User: The target is a Dabb family protein from an Actinomycetota bacterium: MITHVVMMKLHDPADRVEAATRLRSMQGQIPELLSVEVLIDSLGRDGCFDLVLRSTHTDEHGLIGYLEHPVHQELLAWLRPRLADRAVVDAQ

The starting minibinder is: SSEEVDMDPEEFIELLQDFAERVAKSGKDAEKAKKFAEDTAKLVKKGGKARMTKDDDDDDDDI

Predicted structure:
Amino acid sequence: MITHVVMMKLHDPADRVEAATRLRSMQGQIPELLSVEVLIDSLGRDGCFDLVLRSTHTDEHGLIGYLEHPVHQELLAWLRPRLADRAVVDAQ
Amino acid sequence: SSEEVDMDPEEFIELLQDFAERVAKSGKDAEKAKKFAEDTAKLVKKGGKARMTKDDDDDDDDI
Repeated sequence: MITHVVMMKLHDPADRVEAATRLRSMQGQIPELLSVEVLIDSLGRDGCFDLVLRSTHTDEHGLIGYLEHPVHQELLAWLRPRLADRAVVDAQ
Repeated sequence: SSEEVDMDPEEFIELLQDFAERVAKSGKDAEKAKKFAEDTAKLVKKGGKARMTKDDDDDDDDI
């Protein structure tokens, strides 16, 4: 099982709640996405990151399938122009 | 020196723990944030690969 963790900084921290809602909504729409959890900074200020995503996938093939999935790609079309920075770890 | 690994995994853990501590100061989801960071740190220390992916990768986002 691969655990995928992404810390995200947004151009406008006020968008973090909508971003979290959209990210969580992927649960149940992507077979390769086994689980998704999202934490947000409740204050939305002065931190390096505004939200963190943790997802799980069966293996590397499943992670790639998630990244390439049309639902994920549609979410990225909304998220990408709002994303200022990100840090990623993959653990198995 | 930035092929596949952009960030030291220990640096990723430190940043995540700092994030979780800021969430905990708000008093709401303190236990959840703390557990999230601790669980992730354990996984990463076992053999995680961390990277900071630049925005100039057009086609493949790793979100």

How does it sit on the target?

Advisor: Every structure here, and every gain, loss or tie, is a computational estimate rather than a measurement. Two binder helices cover the target's sheet, with F12, L16, F19 and F36 against a hydrophobic patch including target V5, M7, L39 and V52. A short binder strand pairs with target V88, and an acidic tail ends with I63 tucked between the target's sheet and a helix.

User: This is our first template. Its R51 pairs with target V88 and salt-bridges D90, while I63 nestles among target V6, M8, L76 and L79. Is binding lower or higher after R51→Y and I63→M?

Advisor: Neither; predicted binding is essentially the same, so the template stays. Y51 keeps the backbone pairing and leans on target V88, but the salt bridge goes and M63 has no stable partner. The contacts don't explain the tie.

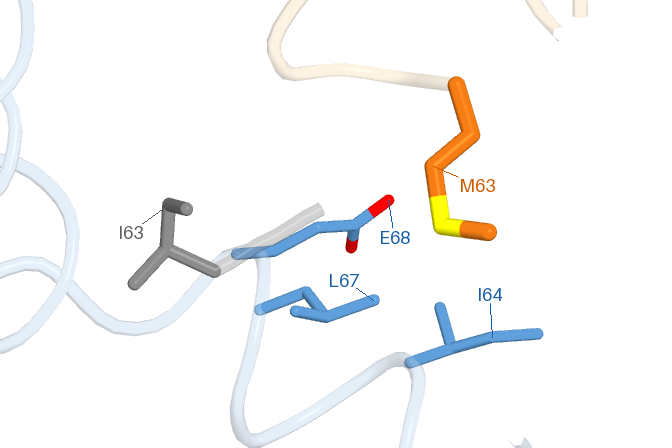
I63→M near target I64, L67 and E68, with the old binder overlaid on the new pose (old side chain gray, new orange, target blue). Each close-up shows one of several predicted models, with close polar atoms joined by dashes; the discussion ignores those that don't recur across predictions.

User: Binder A50 touches target V89, and D56 has no lasting contact. Are A50→P and D56→A likely to harm binding?

Advisor: No, they are predicted to help, and both enter the template. P50 still meets target V89, A56 rests on target L83, and binder D55 pairs with target A84's backbone. Proline may stiffen the loop while alanine suits a nonpolar neighbour, but their effects aren't separated.

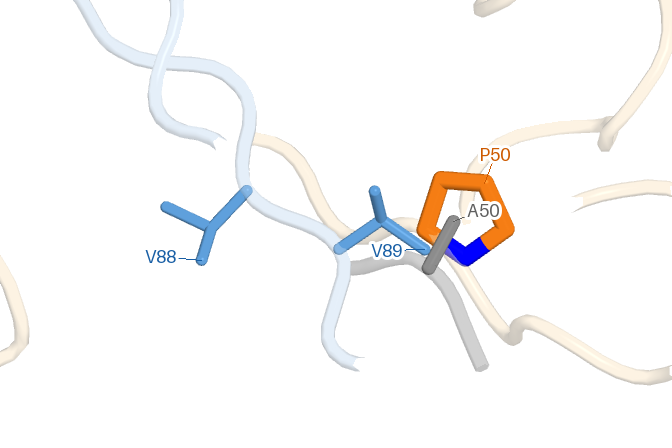
A50→P beside target V88 and V89.

User: Binder V23 grazes target I40 and D41, and F36 lies against target E37, L39, V52 and R54. Is the V23→K, F36→Y version a better binder than the template?

Advisor: No, it is predicted to be far poorer. Both new residues touch target L39 and hydrogen-bond to the target's backbone. Those bonds may not repay the cost of burying polar groups on a hydrophobic patch.

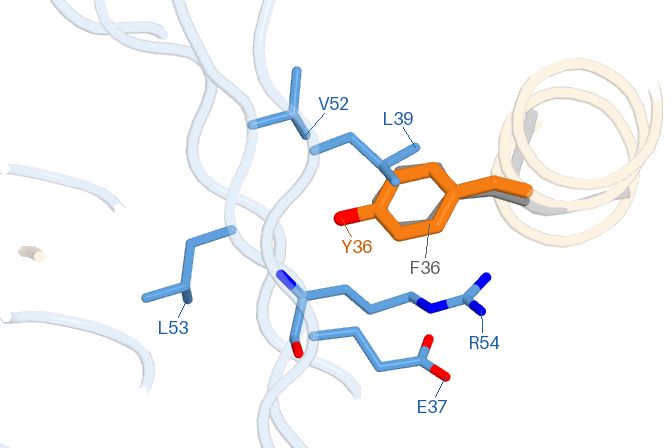
F36→Y among target E37, L39, V52 and R54.

User: Binder K54 touches target D85, D55 pairs with target A84, and I63 sits against target M8, L76 and L79. Is binding lower or higher after K54→R, D55→G and I63→V?

Advisor: Neither; it is computed to be about level, so none is kept. Binder R54 salt-bridges target D85 and V63 holds the pocket, but G55 loses the pairing. Gains and losses may cancel.

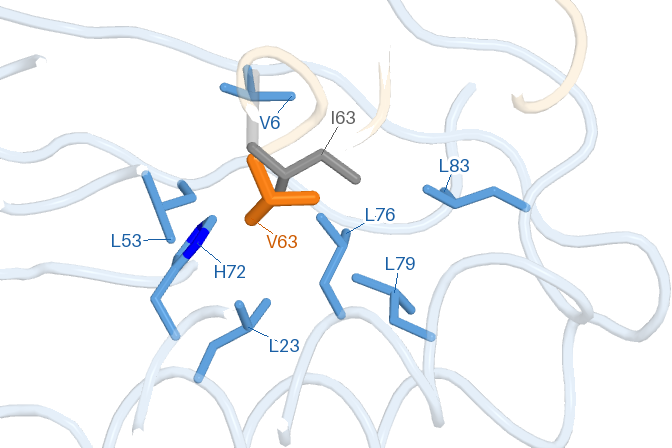
I63→V among target V6, H72, L76 and L79.

User: Binder S26 skims target S42, M52 skims target D85 through A87, and I63 occupies its pocket. Are S26→G, M52→I and I63→V likely to be harmful?

Advisor: No, a benefit is predicted, and all join the template. G26's backbone bonds to target S42, I52 settles on target A87, and V63 adds a backbone bond to target H72. Branched isoleucine suits a strand and glycine may allow a closer approach, though the credit belongs to the set.

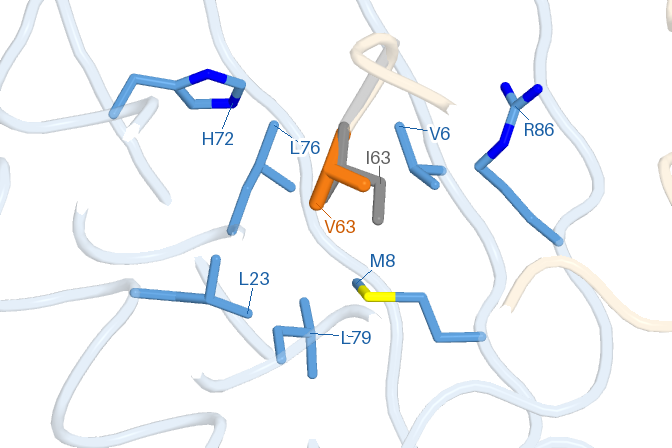
I63→V with target M8, H72, L76 and L79.

User: Binder P50 rests on target V89, and D55 makes backbone bonds to target A84 and D85. Do P50→A and D55→K make a better binder?

Advisor: No, a poorer one is expected. A50 still touches target V89, but K55 loses those bonds and only brushes target D85 despite its opposite charge. Backbone geometry may matter more here than charge matching.

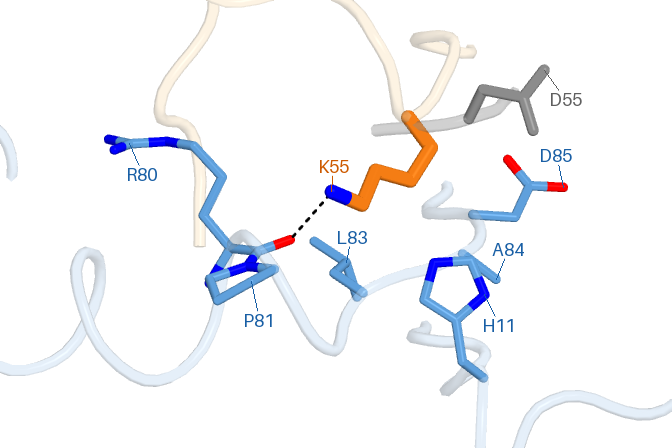
D55→K near target L83, A84 and D85.

User: Binder R51 pairs with target V88, while A56 touches target L83 and pairs with A84. Is binding lower or higher after R51→L and A56→E?

Advisor: Much lower, by prediction. L51 pairs with target D90 instead and touches Q92, while E56 loses its hold. The binder strand appears to slip out of register.

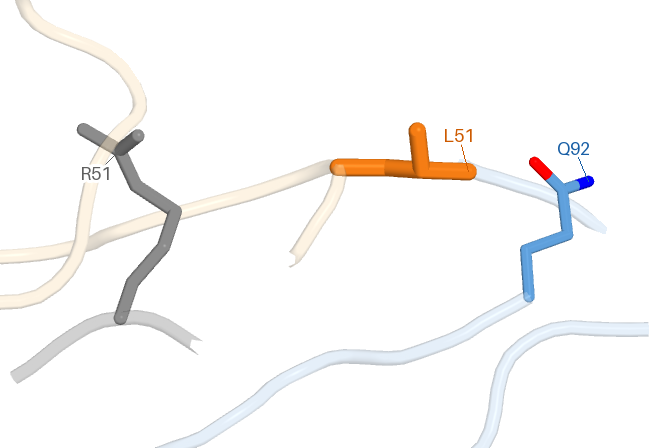
R51→L near target Q92, with the old binder overlaid.

User: Binder E4 salt-bridges target R86, and R51 pairs with target V88. Are E4→Y and R51→W likely to hurt?

Advisor: Yes, modelled binding falls. Y4 touches target F49, D85 and A87, and W51 touches target H4, L67 and V88. The aromatic packing apparently fails to replace the lost salt bridge and backbone pairing.

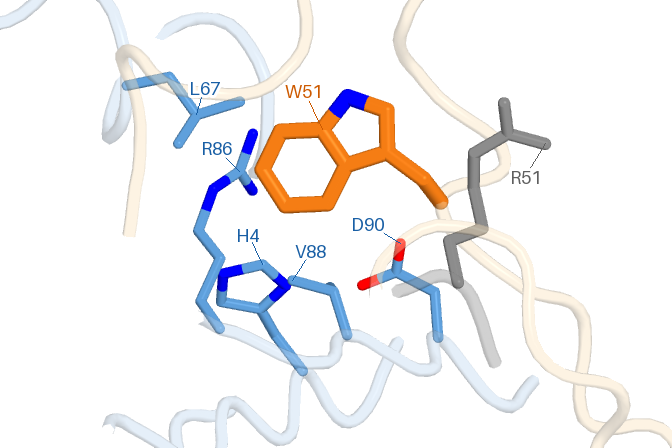
R51→W near target H4, L67 and V88, with the old binder overlaid.

User: Binder D57 and D59 both graze target R80. Does the D57→E, D59→E version beat the template?

Advisor: No, they're predicted to be on par, and the template stands. E57 stays peripheral, and E59 gains a backbone bond to target R80. Lengthening these side chains at the same charge probably changes little.

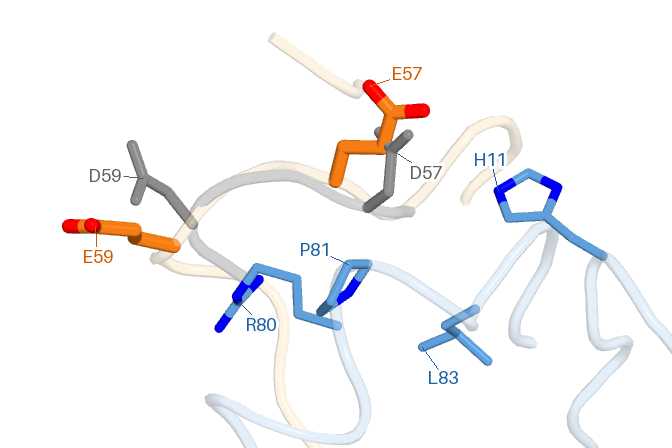
D57→E and D59→E near target H11 and R80.

User: Binder F36 covers target V5, L39, V52 and R54, and R51 pairs with target V88. Is binding lower or higher after F36→A and R51→Q?

Advisor: Lower, as modelled. Q51 preserves the pairing, but A36 reaches only target R54. Removing the ring from the hydrophobic patch is the likelier cause.

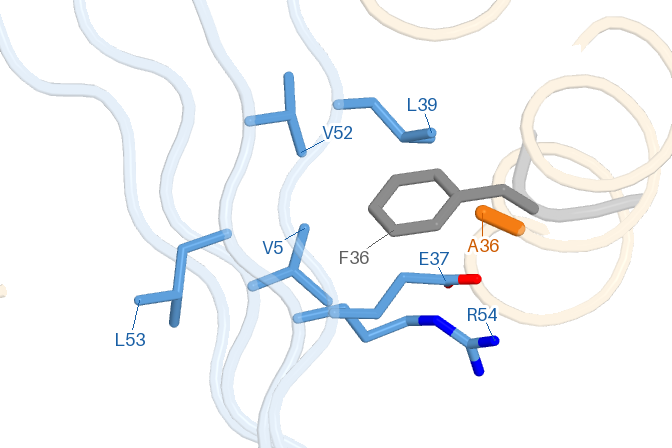
F36→A facing target V5, L39, V52 and R54.

User: Binder D29 touches target L39, A56 holds target L83 and A84, and V63 sits in the pocket. Are D29→E, A56→Q and V63→A likely to be harmful?

Advisor: Yes, weaker binding is predicted. None of the new residues keeps a stable contact. Glutamine may be too large at 56 and alanine too small at 63, but this round can't apportion the loss.

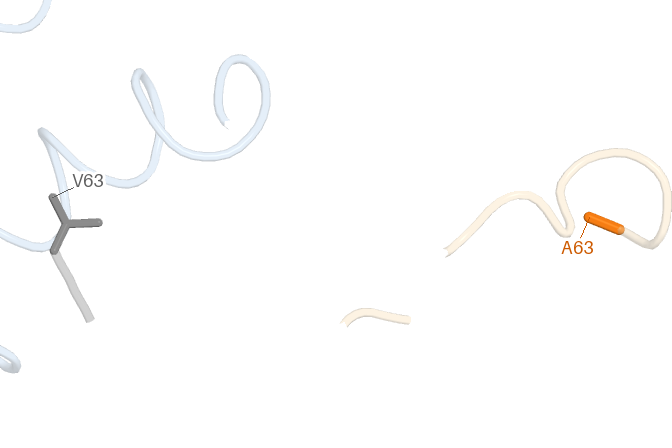
V63→A with the old binder overlaid and no target residue close enough to draw.

User: Binder A33 just reaches target L39, and D39 salt-bridges target R54. Is the A33→Y, D39→M version better?

Advisor: No, it is computed to be poorer. Y33 lies against target L39, but M39 hardly meets target R54, and binder R22 and D29 lose contacts. The missing charge pair, or crowding by tyrosine, could be responsible.

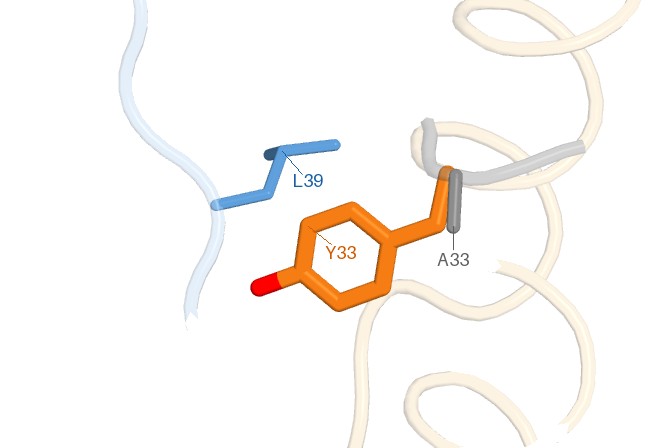
A33→Y beside target L39.

User: Binder G48 skims target V89 through A91, and K54 salt-bridges target D85. Is binding lower or higher after G48→A and K54→R?

Advisor: Higher, by prediction, and the template takes both. A48 rests on target A91, while binder R54 lies against target D85 without a salt bridge. The added methyl may fill a small gap, though its effect isn't isolated.

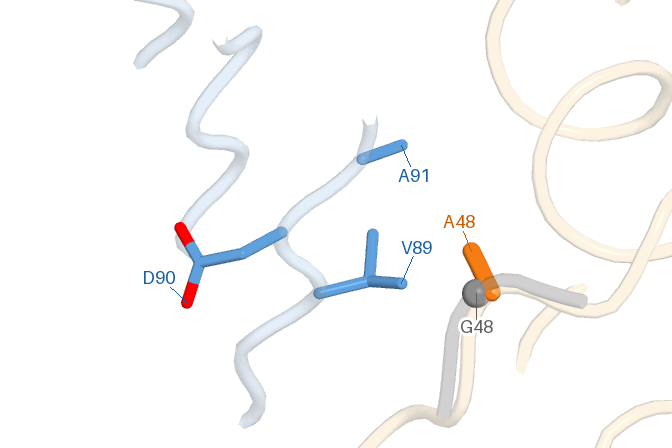
G48→A beside target V89, D90 and A91.

User: Binder D6 has no stable partner, while D62 touches target L67, salt-bridges R80 and bonds to R86. Are D6→P and D62→S likely to hurt?

Advisor: No, they are predicted to be neutral, and neither is kept. P6 stays free, and S62 lies against target R86, retaining the backbone bond. The salt bridge seems dispensable.

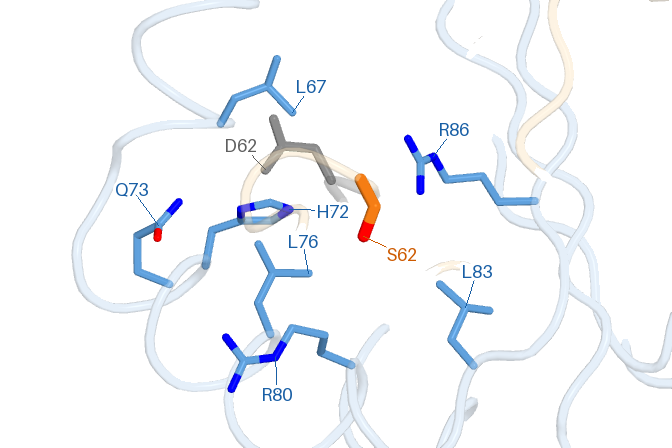
D62→S near target L67, R80 and R86.

User: Binder G26 bonds to target S42, and T53 pairs with target R86. Do G26→S and T53→I give a better binder?

Advisor: No, the prediction is poorer. I53 keeps the pairing and adds packing on target R86, but S26 loses its bond and binder E4 its salt bridge. Those polar links may outweigh the added packing.

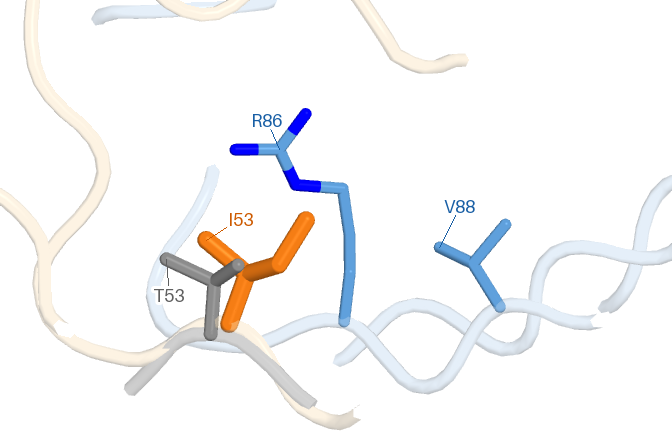
T53→I beside target R86 and V88.

User: Binder L16 touches target M7 and V52, while R51 pairs with target V88 and salt-bridges D90. Is binding lower or higher after L16→D and R51→W?

Advisor: Neither; modelled binding is about the same, and the template stays. D16 touches only target M7. W51 lies against target R86 and V88 and this time keeps the pairing, which may be why it is tolerated. The contacts don't explain tolerating aspartate on a hydrophobic patch.

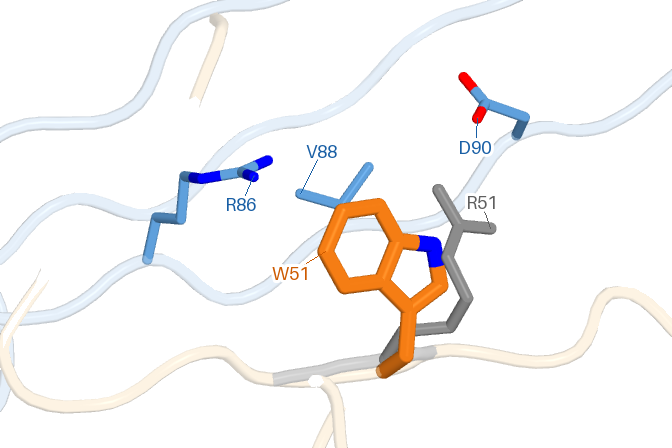
R51→W beside target R86, V88 and D90.

User: Binder I52 rests on target A87, and A56 contacts target L83, A84 and D85. Are I52→M and A56→D likely to be harmful?

Advisor: Yes, binding is expected to drop. M52 shifts to target D85, D56 has no lasting contact, and binder D55 loses its backbone bonds. This end of the strand probably peels away.

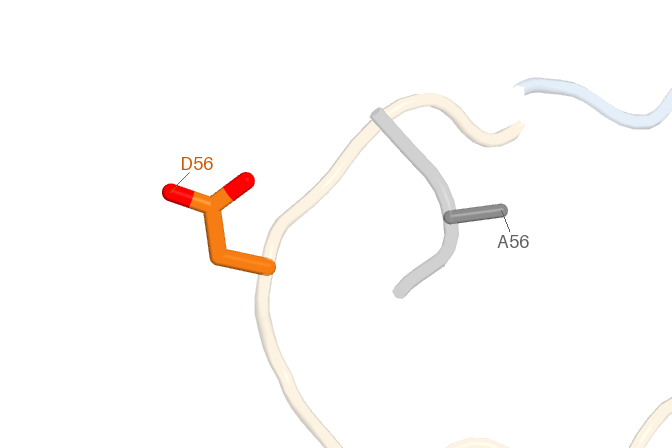
A56→D with the old binder overlaid and no target residue within drawing range.

User: Binder A48 touches target A91, and A56 holds target L83 through D85. Is the A48→G, A56→D version better than the template?

Advisor: No, it is predicted to be poorer. Both positions keep only glancing contacts. Glycine gives up a packing methyl, and aspartate plausibly fits badly beside the target's nonpolar L83 and acidic D85.

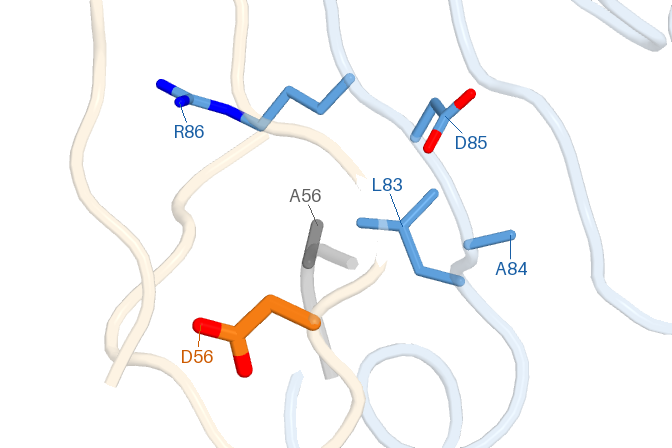
A56→D near target L83, A84 and D85.

User: Binder D29 touches target L39, D39 salt-bridges target R54, and V44 touches target V89. Is binding lower or higher after D29→L, D39→Y and V44→W?

Advisor: Far lower, by prediction. No reliable pose emerges, so new contacts can't be assigned. Tyrosine removes a charge and tryptophan may overcrowd the interface, but either explanation is speculative.

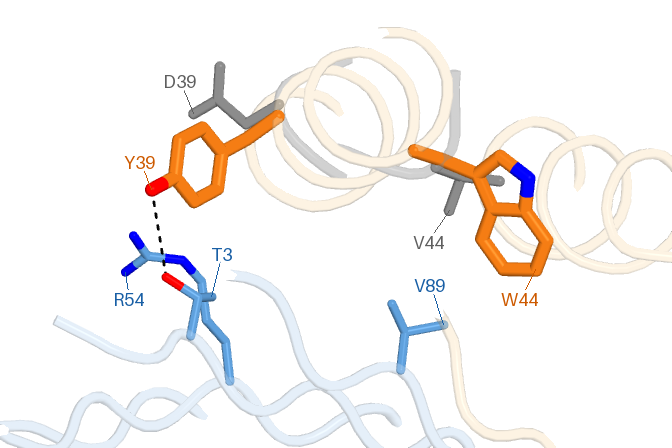
V44→W and D39→Y with target T3, R54 and V89.

User: Which design comes out best overall?

Advisor: It carries S26→G, G48→A, A50→P, M52→I, K54→R, D56→A and I63→V, and is predicted to bind far better than the start, with a confidently modelled interface: SSEEVDMDPEEFIELLQDFAERVAKGGKDAEKAKKFAEDTAKLVKKGAKPRITRDADDDDDDV

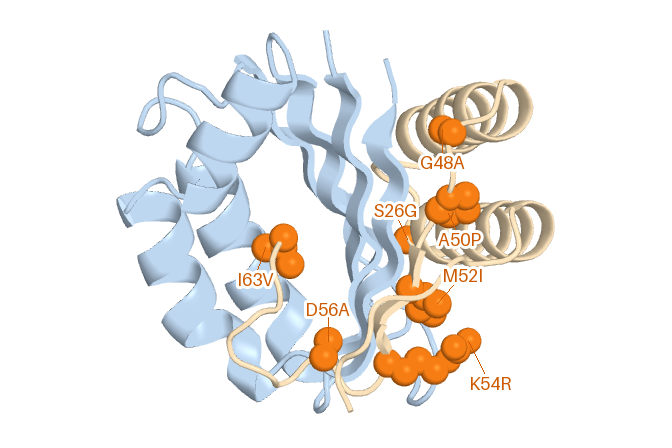
The final complex, with the target pale blue, the binder pale orange and side chains changed from the start as orange spheres.

User: What does this target want from a binder?

Advisor: The predictions favor hydrophobic cover for target V5, M7, L39 and V52, supplied by binder F12, F19 and F36. Around it, binder E4, R22 and D39 form salt bridges with target R86, D41 and R54, respectively.

They also favor backbone pairing from binder positions 51 to 56 along target V88 to A84, accompanied by compact nonpolar residues: alanine at 48 and 56, proline at 50 and isoleucine at 52. The side chain at 51 seems to matter less than its pairing. Glycine suits binder position 26, and valine or isoleucine at 63 fits the pocket at target M8, L76 and L79.

They argue against larger polar or acidic residues at 56, shrinking F36, shifting the strand's register and giving up the acid at 39. Lysine at 23 together with tyrosine at 36 also fares badly. Since every round combines replacements, these single-position preferences remain inferences.